Nanobody mutations against a bacterial DUF433 domain-containing protein

Target sequence: MLTATNIGTLITCSPDVGNGRPMIAGTRTSVSRVVVLYKQGANAEEITRRISHLNLAQVYAALAYYHANRDQIENELAQAEAEYWTLAELHSFATD

Starting nanobody, numbered sequentially like the target: EVQLVESGGGLVQAGGSLRLSCVASGIILSPYYVAWYRQPPGNERDWVATIEFGVPDYADSVKGRFTVSRDNAKNTLYLQMNSLEPEDTATYYCWDDANEIWGQGTLVTVSS

Predicted starting complex, target first:
């Protein structure tokens, strides 16, 4: 009998890696980085090409984590987006 | 025009320090993922350091010696390199993931 991968172990939260943010286990890649590419329109296969050390299982685990924990991940993304618009205004890139 | 421009490279003796700068023009440095990579002569680009959602991270080979930071008011990414070793010799590149753009690079040569 072959040992099956426990999918729940593909995502980890540790204060020692990524400052406690959800990370893909065994990598320095966060769930949020995968989600940013996904929200830009990339599918899982495209994401594995852009972050070439990830396999499809890892990418799908990150996306599943995001959909199961949307409020947590969306709050982190919203804070970064707000920071972007503040900086765009400072550097005169805003289109107000 | 849209560009990233690295500077601060040069020739330095082993054990020395350099501070690299990457100034973004025409874009805002990504709040999501910005990074330093390096390309040793005759080799591929290797990841060095990242700021992702404000959290710095480092390749094992540079951890404790290099510090990445950013100054948002100056739209600039920095790399402070201490305790330099000859194996750190490379062209250093700035990368902005969201904008999919590389800088032109700045050469660092560490002599023994």
């Amino acid at each position: 009998m072959l040992t099956a991968t426990n999918i729940g172990t593909l995502i980890t939260c540790s204060p020692d890696v990524g400052n406690g943010r959800p990370m893909i286990a065994g990598t320095r890649t966060s769930v949020s980085r995968v989600v940013v590419l996904y929200k830009q329109g990339a599918n899982a296969e495209e994401i594995t090409r852009r972050i070439s050390h990830l396999n499809l299982a890892q990418v799908y685990a990150a996306l599943a984590y995001y959909h199961a924990n949307r409020d947590q991940i969306e709050n982190e993304l919203a804070q970064a987006e707000a920071e972007y618009w503040t900086l765009a205004e400072l550097h005169s890139f805003a289109t107000d | 025009e849209v560009q990233l421009v690295e500077s601060g490279g040069g020739l330095v003796q082993a054990g020395g320090s350099l501070r690299l700068s990457c100034v973004a023009s025409g874009i805002i440095l990504s709040p999501y993922y910005v990074a330093w990579y390096r390309q040793p002569p005759g080799n591929e680009r290797d990841w060095v350091a990242t700021i992702e959602f404000g959290v710095p991270d480092y390749a094992d080979s540079v951890k404790g010696r290099f510090t990445v930071s950013r100054d948002n008011a100056k739209n600039t990414l920095y790399l402070q390199m201490n305790s330099l070793e000859p194996e750190d010799t490379a062209t250093y590149y700035c990368w902005d993931d969201a904008n999919e753009i590389w800088g032109q690079g700045t050469l660092v040569t560490v002599s023994s």

All structures and binding outcomes here come from computation, not measurement.

Problem: What does Y33W in the nanobody's CDR1 do?

Solution: Predicted binding is about the same, so the starting design remains the current lead. Both rings lie against target R33, suggesting that either aromatic face suits the arginine.

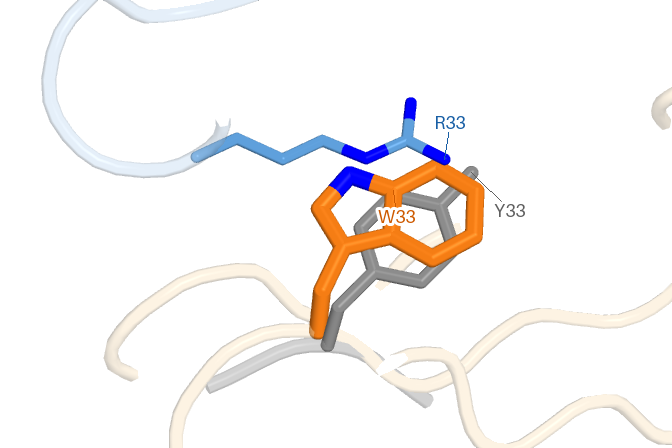
Y33W beside target R33, with the old side chain gray, the new one orange and target residues blue. Throughout, dashed lines are the polar contacts of just the one model drawn; the description keeps to bonds found in a majority of the models.

Problem: How does G26Y/V55T, in CDR1 and CDR2, fare?

Solution: Predicted binding hardly changes, and neither mutation is kept. Binder Y26 rests on target F93, which glycine only grazed, while T55 gives up valine's contact with target N19 and just brushes R21. The gain and loss may cancel.

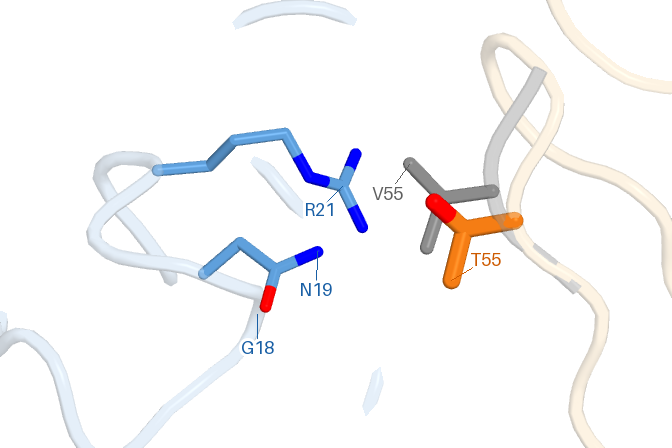
V55T near target G18, N19 and R21.

Problem: What follows from D57S/D97A, in CDR2 and CDR3?

Solution: The mutant is a poorer predicted binder, with no reliable placement on the target. In the current lead, binder D57 forms a salt bridge with target R28, and D97 with target R33 and R50. Removing those negative charges probably hurts, though the mutations cannot be judged separately.

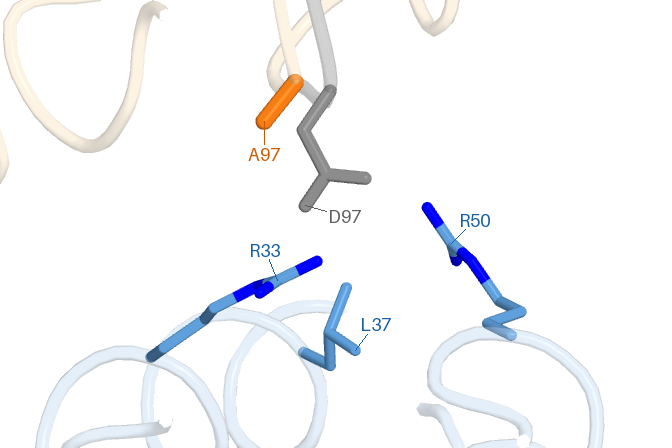
D97A near target R33, L37 and R50.

Problem: What happens with A98F in CDR3?

Solution: Predicted binding is stronger, and this mutant becomes the current lead. Alanine scarcely reached target Q40. Phenylalanine presses against target V36 and Q40, and its backbone hydrogen-bonds to Q40, while binder P31 gains contact with target E83. The ring probably covers helix surface that a methyl group left exposed.

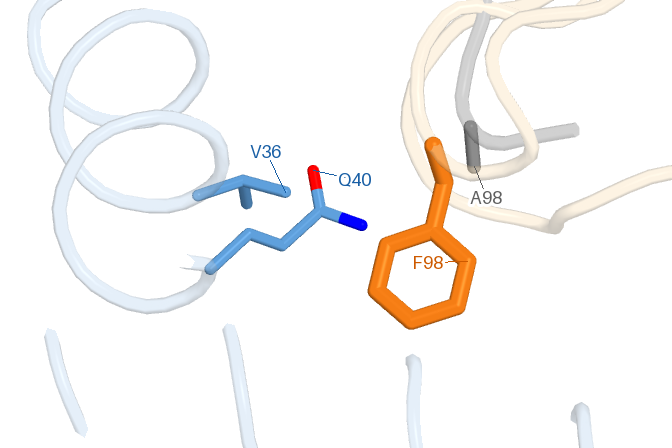
A98F with target V36 and Q40.

Problem: And F98Q at the same position?

Solution: This is a poorer predicted binder, so F98 stays. Glutamine only skims target Q40 and Y84, losing the V36 contact and the backbone hydrogen bond. A flexible polar chain apparently cannot replace the hydrophobic ring.

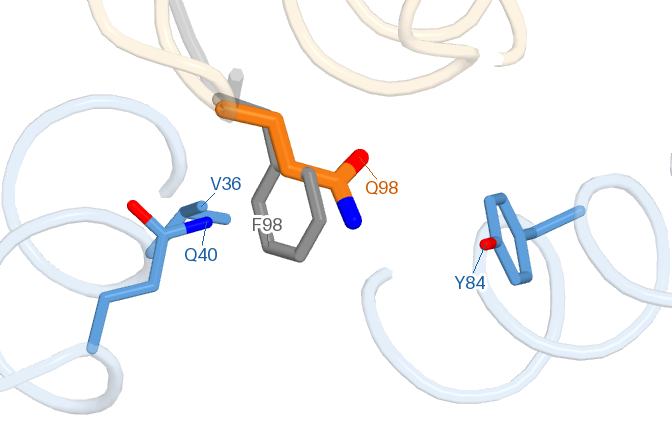
F98Q near target V36, Q40 and Y84.

Problem: How does Y33E/D97Q, in CDR1 and CDR3, compare?

Solution: Predicted binding is far weaker, and the binding mode becomes uncertain. In the current lead, binder Y33 lies against target R33 and hydrogen-bonds to it, while D97 pairs with that arginine's charge and makes a backbone hydrogen bond with target R50. An acid at 33 seemingly cannot make up for losing both the ring and the charge at 97.

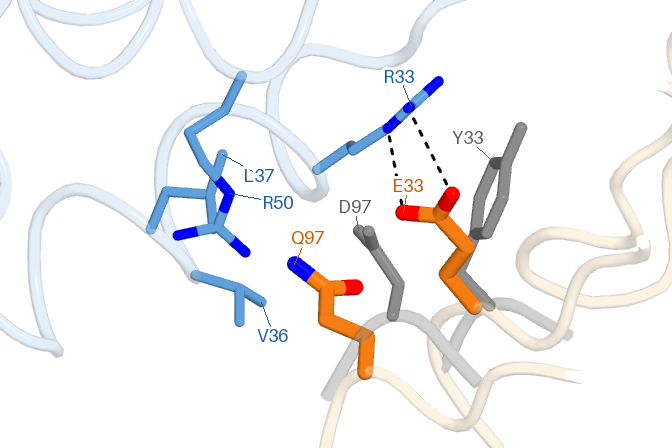
Y33E/D97Q near target R33, V36, L37 and R50.

Problem: What is the effect of Y33F/F53Y, in CDR1 and CDR2?

Solution: The mutant is a much poorer predicted binder and has no dependable pose. Binder position 33 loses the hydroxyl available to bond with target R33. Position 53 gains one where phenylalanine nestles among target R21, S32, E76, L77 and A80, perhaps crowding the site. Either mutation could be responsible.

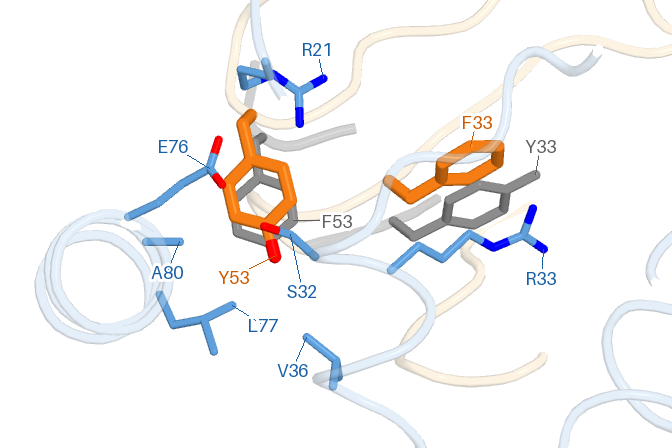
Y33F/F53Y with target R21, S32, R33, E76, L77 and A80.

Problem: What comes of E52L/D57Y in CDR2?

Solution: Predicted binding weakens sharply, leaving no clear placement. Binder E52 had a salt bridge to target R21 and a hydrogen bond to target S30, and binder D57 paired with target R28. Neither replacement is charged, a likely handicap on these arginine-bearing loops.

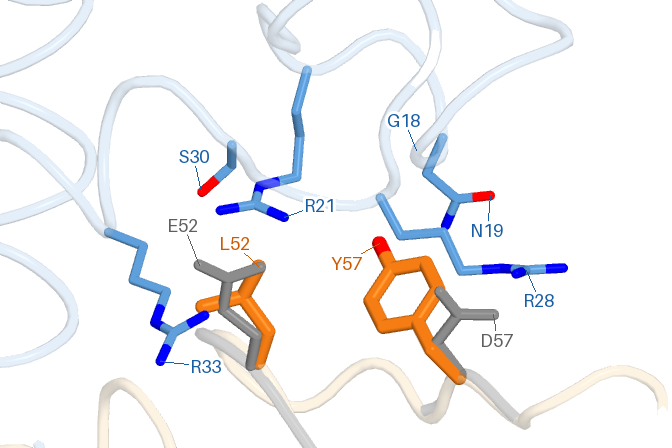
E52L/D57Y laid onto the earlier design's pose, near target R21, R28 and S30.

Problem: What about E52Y alone?

Solution: It too is a far poorer predicted binder, without a trustworthy pose. Tyrosine can hydrogen-bond, but it is bulky and cannot form glutamate's salt bridge with target R21. Changing this position is enough for a large loss, plausibly through charge, size or both.

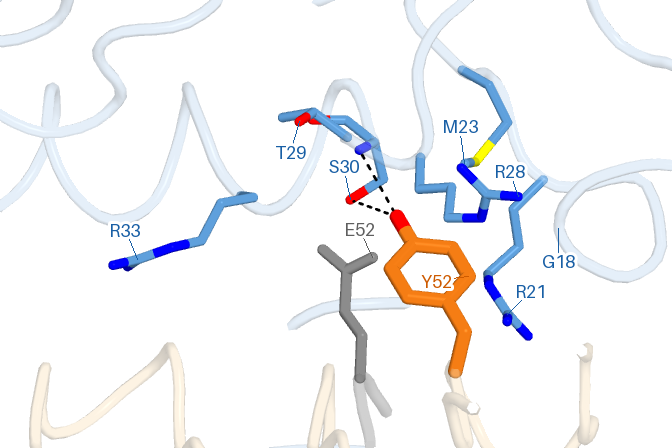
E52Y near target R21, R28, S30 and R33.

Problem: How does I28L/D97N, in CDR1 and CDR3, turn out?

Solution: Predicted binding is much weaker, and no pose is convincing. Binder I28 sat against target Y84, L87, A88, H91 and F93, where leucine's different branching may fit less well. Asparagine keeps the shape of binder D97 but lacks its charge for target R33. Every mutant lacking D97 has fared worse, though each carries another mutation.

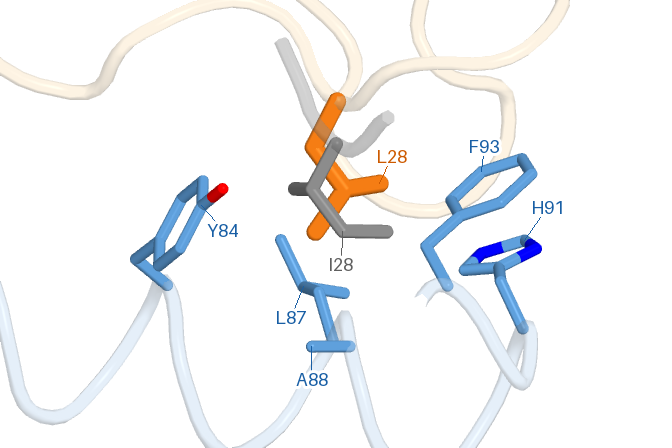
I28L with target Y84, L87, A88, H91 and F93.

Problem: What does P31Q/F53P, in CDR1 and CDR2, do?

Solution: This is a far poorer predicted binder whose placement is unresolved. Binder P31 lay on target A80, E83 and Y84, next to the patch covered by F53. Removing the ring and relocating a rigid proline could disturb both packing and loop shape, but the causes are not separated.

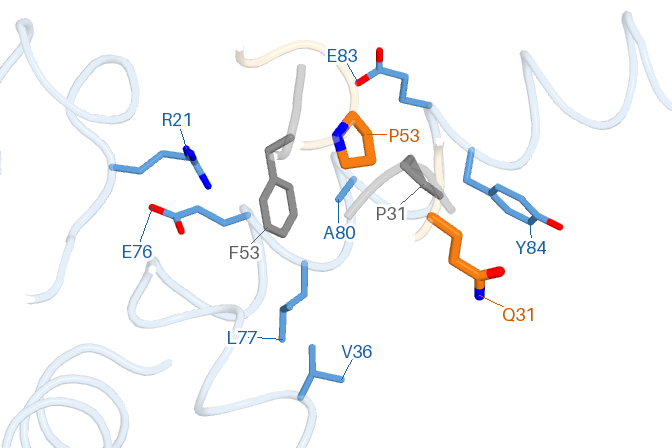
P31Q/F53P near target E76, L77, A80, E83 and Y84.

Problem: What happens with I28T in CDR1?

Solution: The mutant is a better predicted binder and takes over as the current lead. Threonine gives up target F93 but still meets Y84, L87, A88 and H91, and adds a hydrogen bond to H91. Elsewhere, binder N99 gains a hydrogen bond to target Y84, and P31 loses target E83. Threonine branches like isoleucine, so it probably preserves the fit while offering the histidine a polar partner.

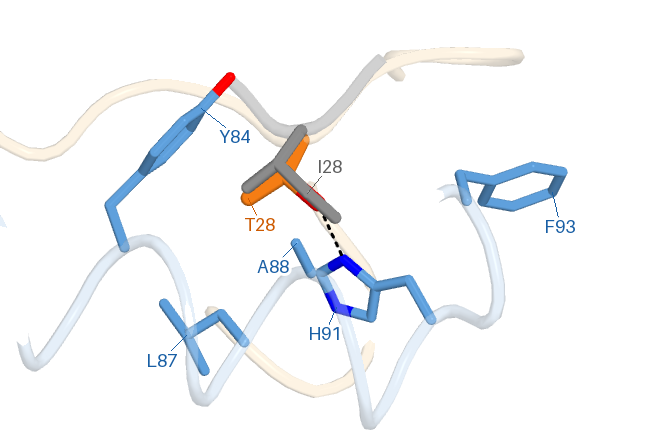
I28T with target Y84, L87, A88, H91 and F93.

Problem: How does F53K in CDR2 fare?

Solution: Predicted binding is far weaker, with no credible pose. Lysine might have paired with target E76, but it lacks the broad face that covered target L77 and A80, and it brings positive charge near target R21. The site appears to favor a nonpolar ring.

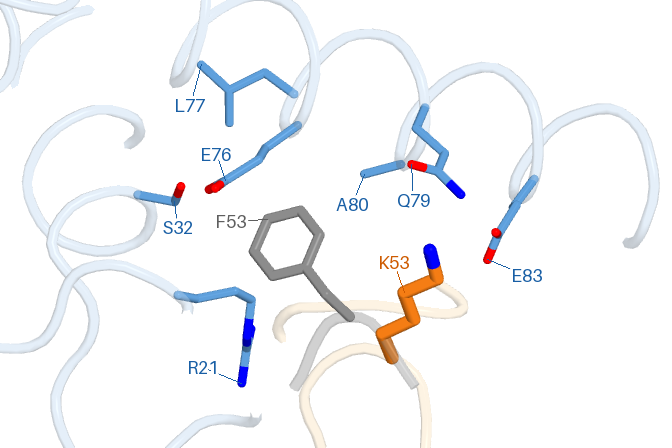
F53K near target R21, S32, E76, L77 and A80.

Problem: What follows from Y33K in CDR1?

Solution: The result is a much poorer predicted binder that cannot be placed reliably. A positive side chain replaces the ring lying on target R33, so lost packing and repulsion are both plausible causes.

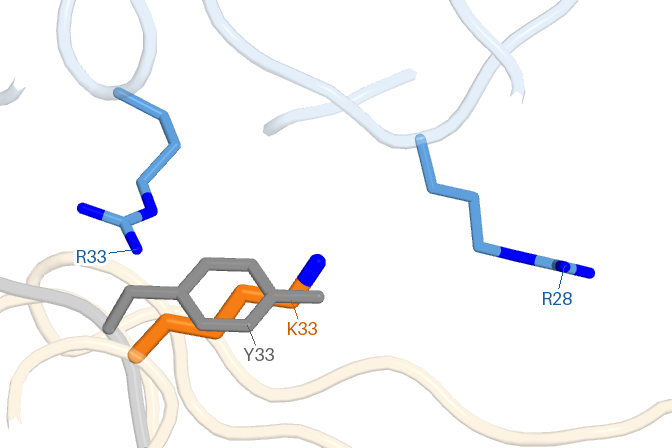
Y33K near target R28 and R33.

Problem: What is the effect of P31W in CDR1?

Solution: Predicted binding is weaker. Tryptophan keeps proline's contacts with target A80 and Y84 and adds E81, while binder T28 gains a hydrogen bond to the target A88 backbone. However, binder Y32 loses target A80, F98 loses target V36, and framework N72 loses its hydrogen bond to target E83. The large ring seems to dislodge other contacts.

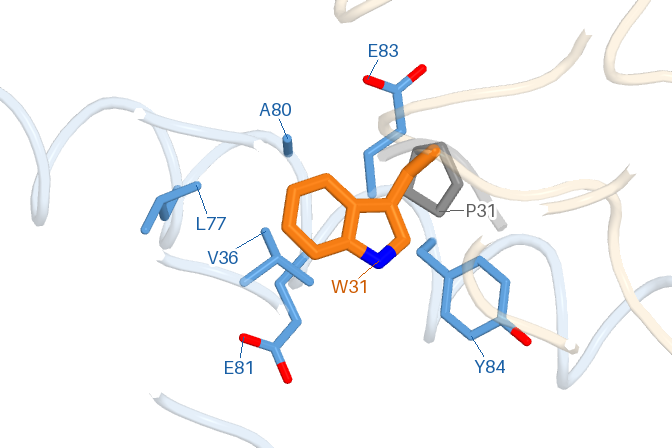
P31W with target A80, E81, E83 and Y84.

Problem: How does E52D/P56T in CDR2 compare?

Solution: It is a better predicted binder, and both mutations join the current lead. The shorter acid retains the salt bridge to target R21 and the hydrogen bond to target S30. Binder position 56 has no persistent contact before or after. Binder Y32, F53 and V55 gain target E81, V36 and R21, respectively, while F98 and N99 lose target Y84, and N72 loses a backbone hydrogen bond with target H91. CDR2 may settle more snugly, but neither mutation can take the credit alone.

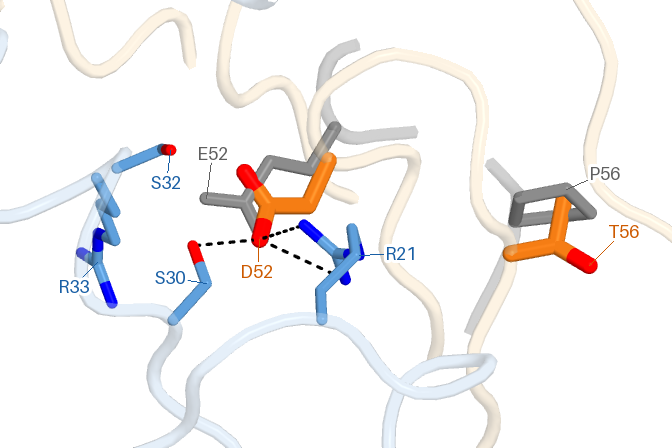
E52D/P56T with target R21, S30, S32 and R33.

Problem: What comes of S30G/Y32G in CDR1?

Solution: Predicted binding is stronger, making this the current lead. Binder position 30 still only grazes target Y84, and G32 gives up tyrosine's contacts with target V36, A80 and E81, including a hydrogen bond to E81. Meanwhile, binder V55 gains target G18 and F98 regains target Y84. These contacts do not fully explain the improvement, though glycines may give the loop room to adjust.

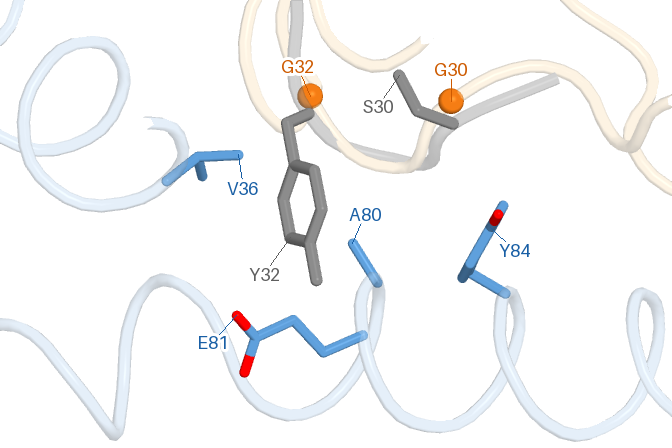
S30G/Y32G near target V36, A80, E81 and Y84.

The best design overall carries I28T/S30G/Y32G/E52D/P56T/A98F. It is a far better predicted binder than the starting nanobody, with a confidently modelled interface.

Its sequence: EVQLVESGGGLVQAGGSLRLSCVASGITLGPGYVAWYRQPPGNERDWVATIDFGVTDYADSVKGRFTVSRDNAKNTLYLQMNSLEPEDTATYYCWDDFNEIWGQGTLVTVSS

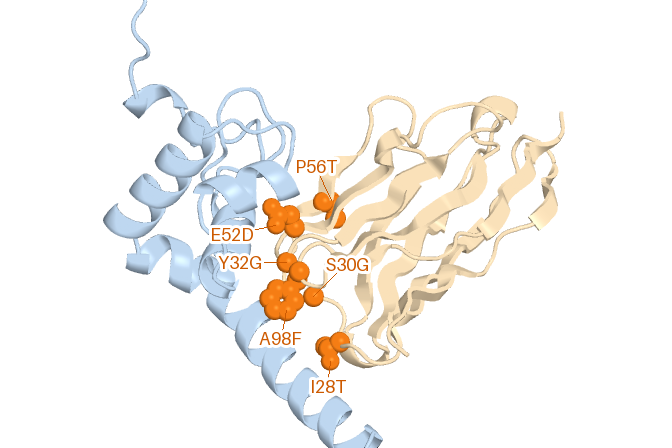
The final complex, with the target pale blue, the binder pale orange and side chains that differ from the start as orange spheres.

The predictions favor a binder that meets this target's arginines with acids: D52 for target R21, D57 for R28, D97 for R33 and E100 for R50. Only position 52 was changed alone, and E100 was never varied. Target R33 also takes an aromatic partner, with tyrosine or tryptophan at binder position 33.

On the target's helices, the predictions favor binder F53 over S32, V36, L77 and A80, and binder F98 over V36, Q40 and Y84. Compact P31 suits target A80 and Y84, and threonine at binder position 28 combines packing with a hydrogen bond to target H91. Glycines at binder positions 30 and 32 are favored as a pair. The predictions argue against neutralizing the acids, lysine at binder position 33 or 53, a bulky ring at 31 or 52, and alanine or glutamine at 98.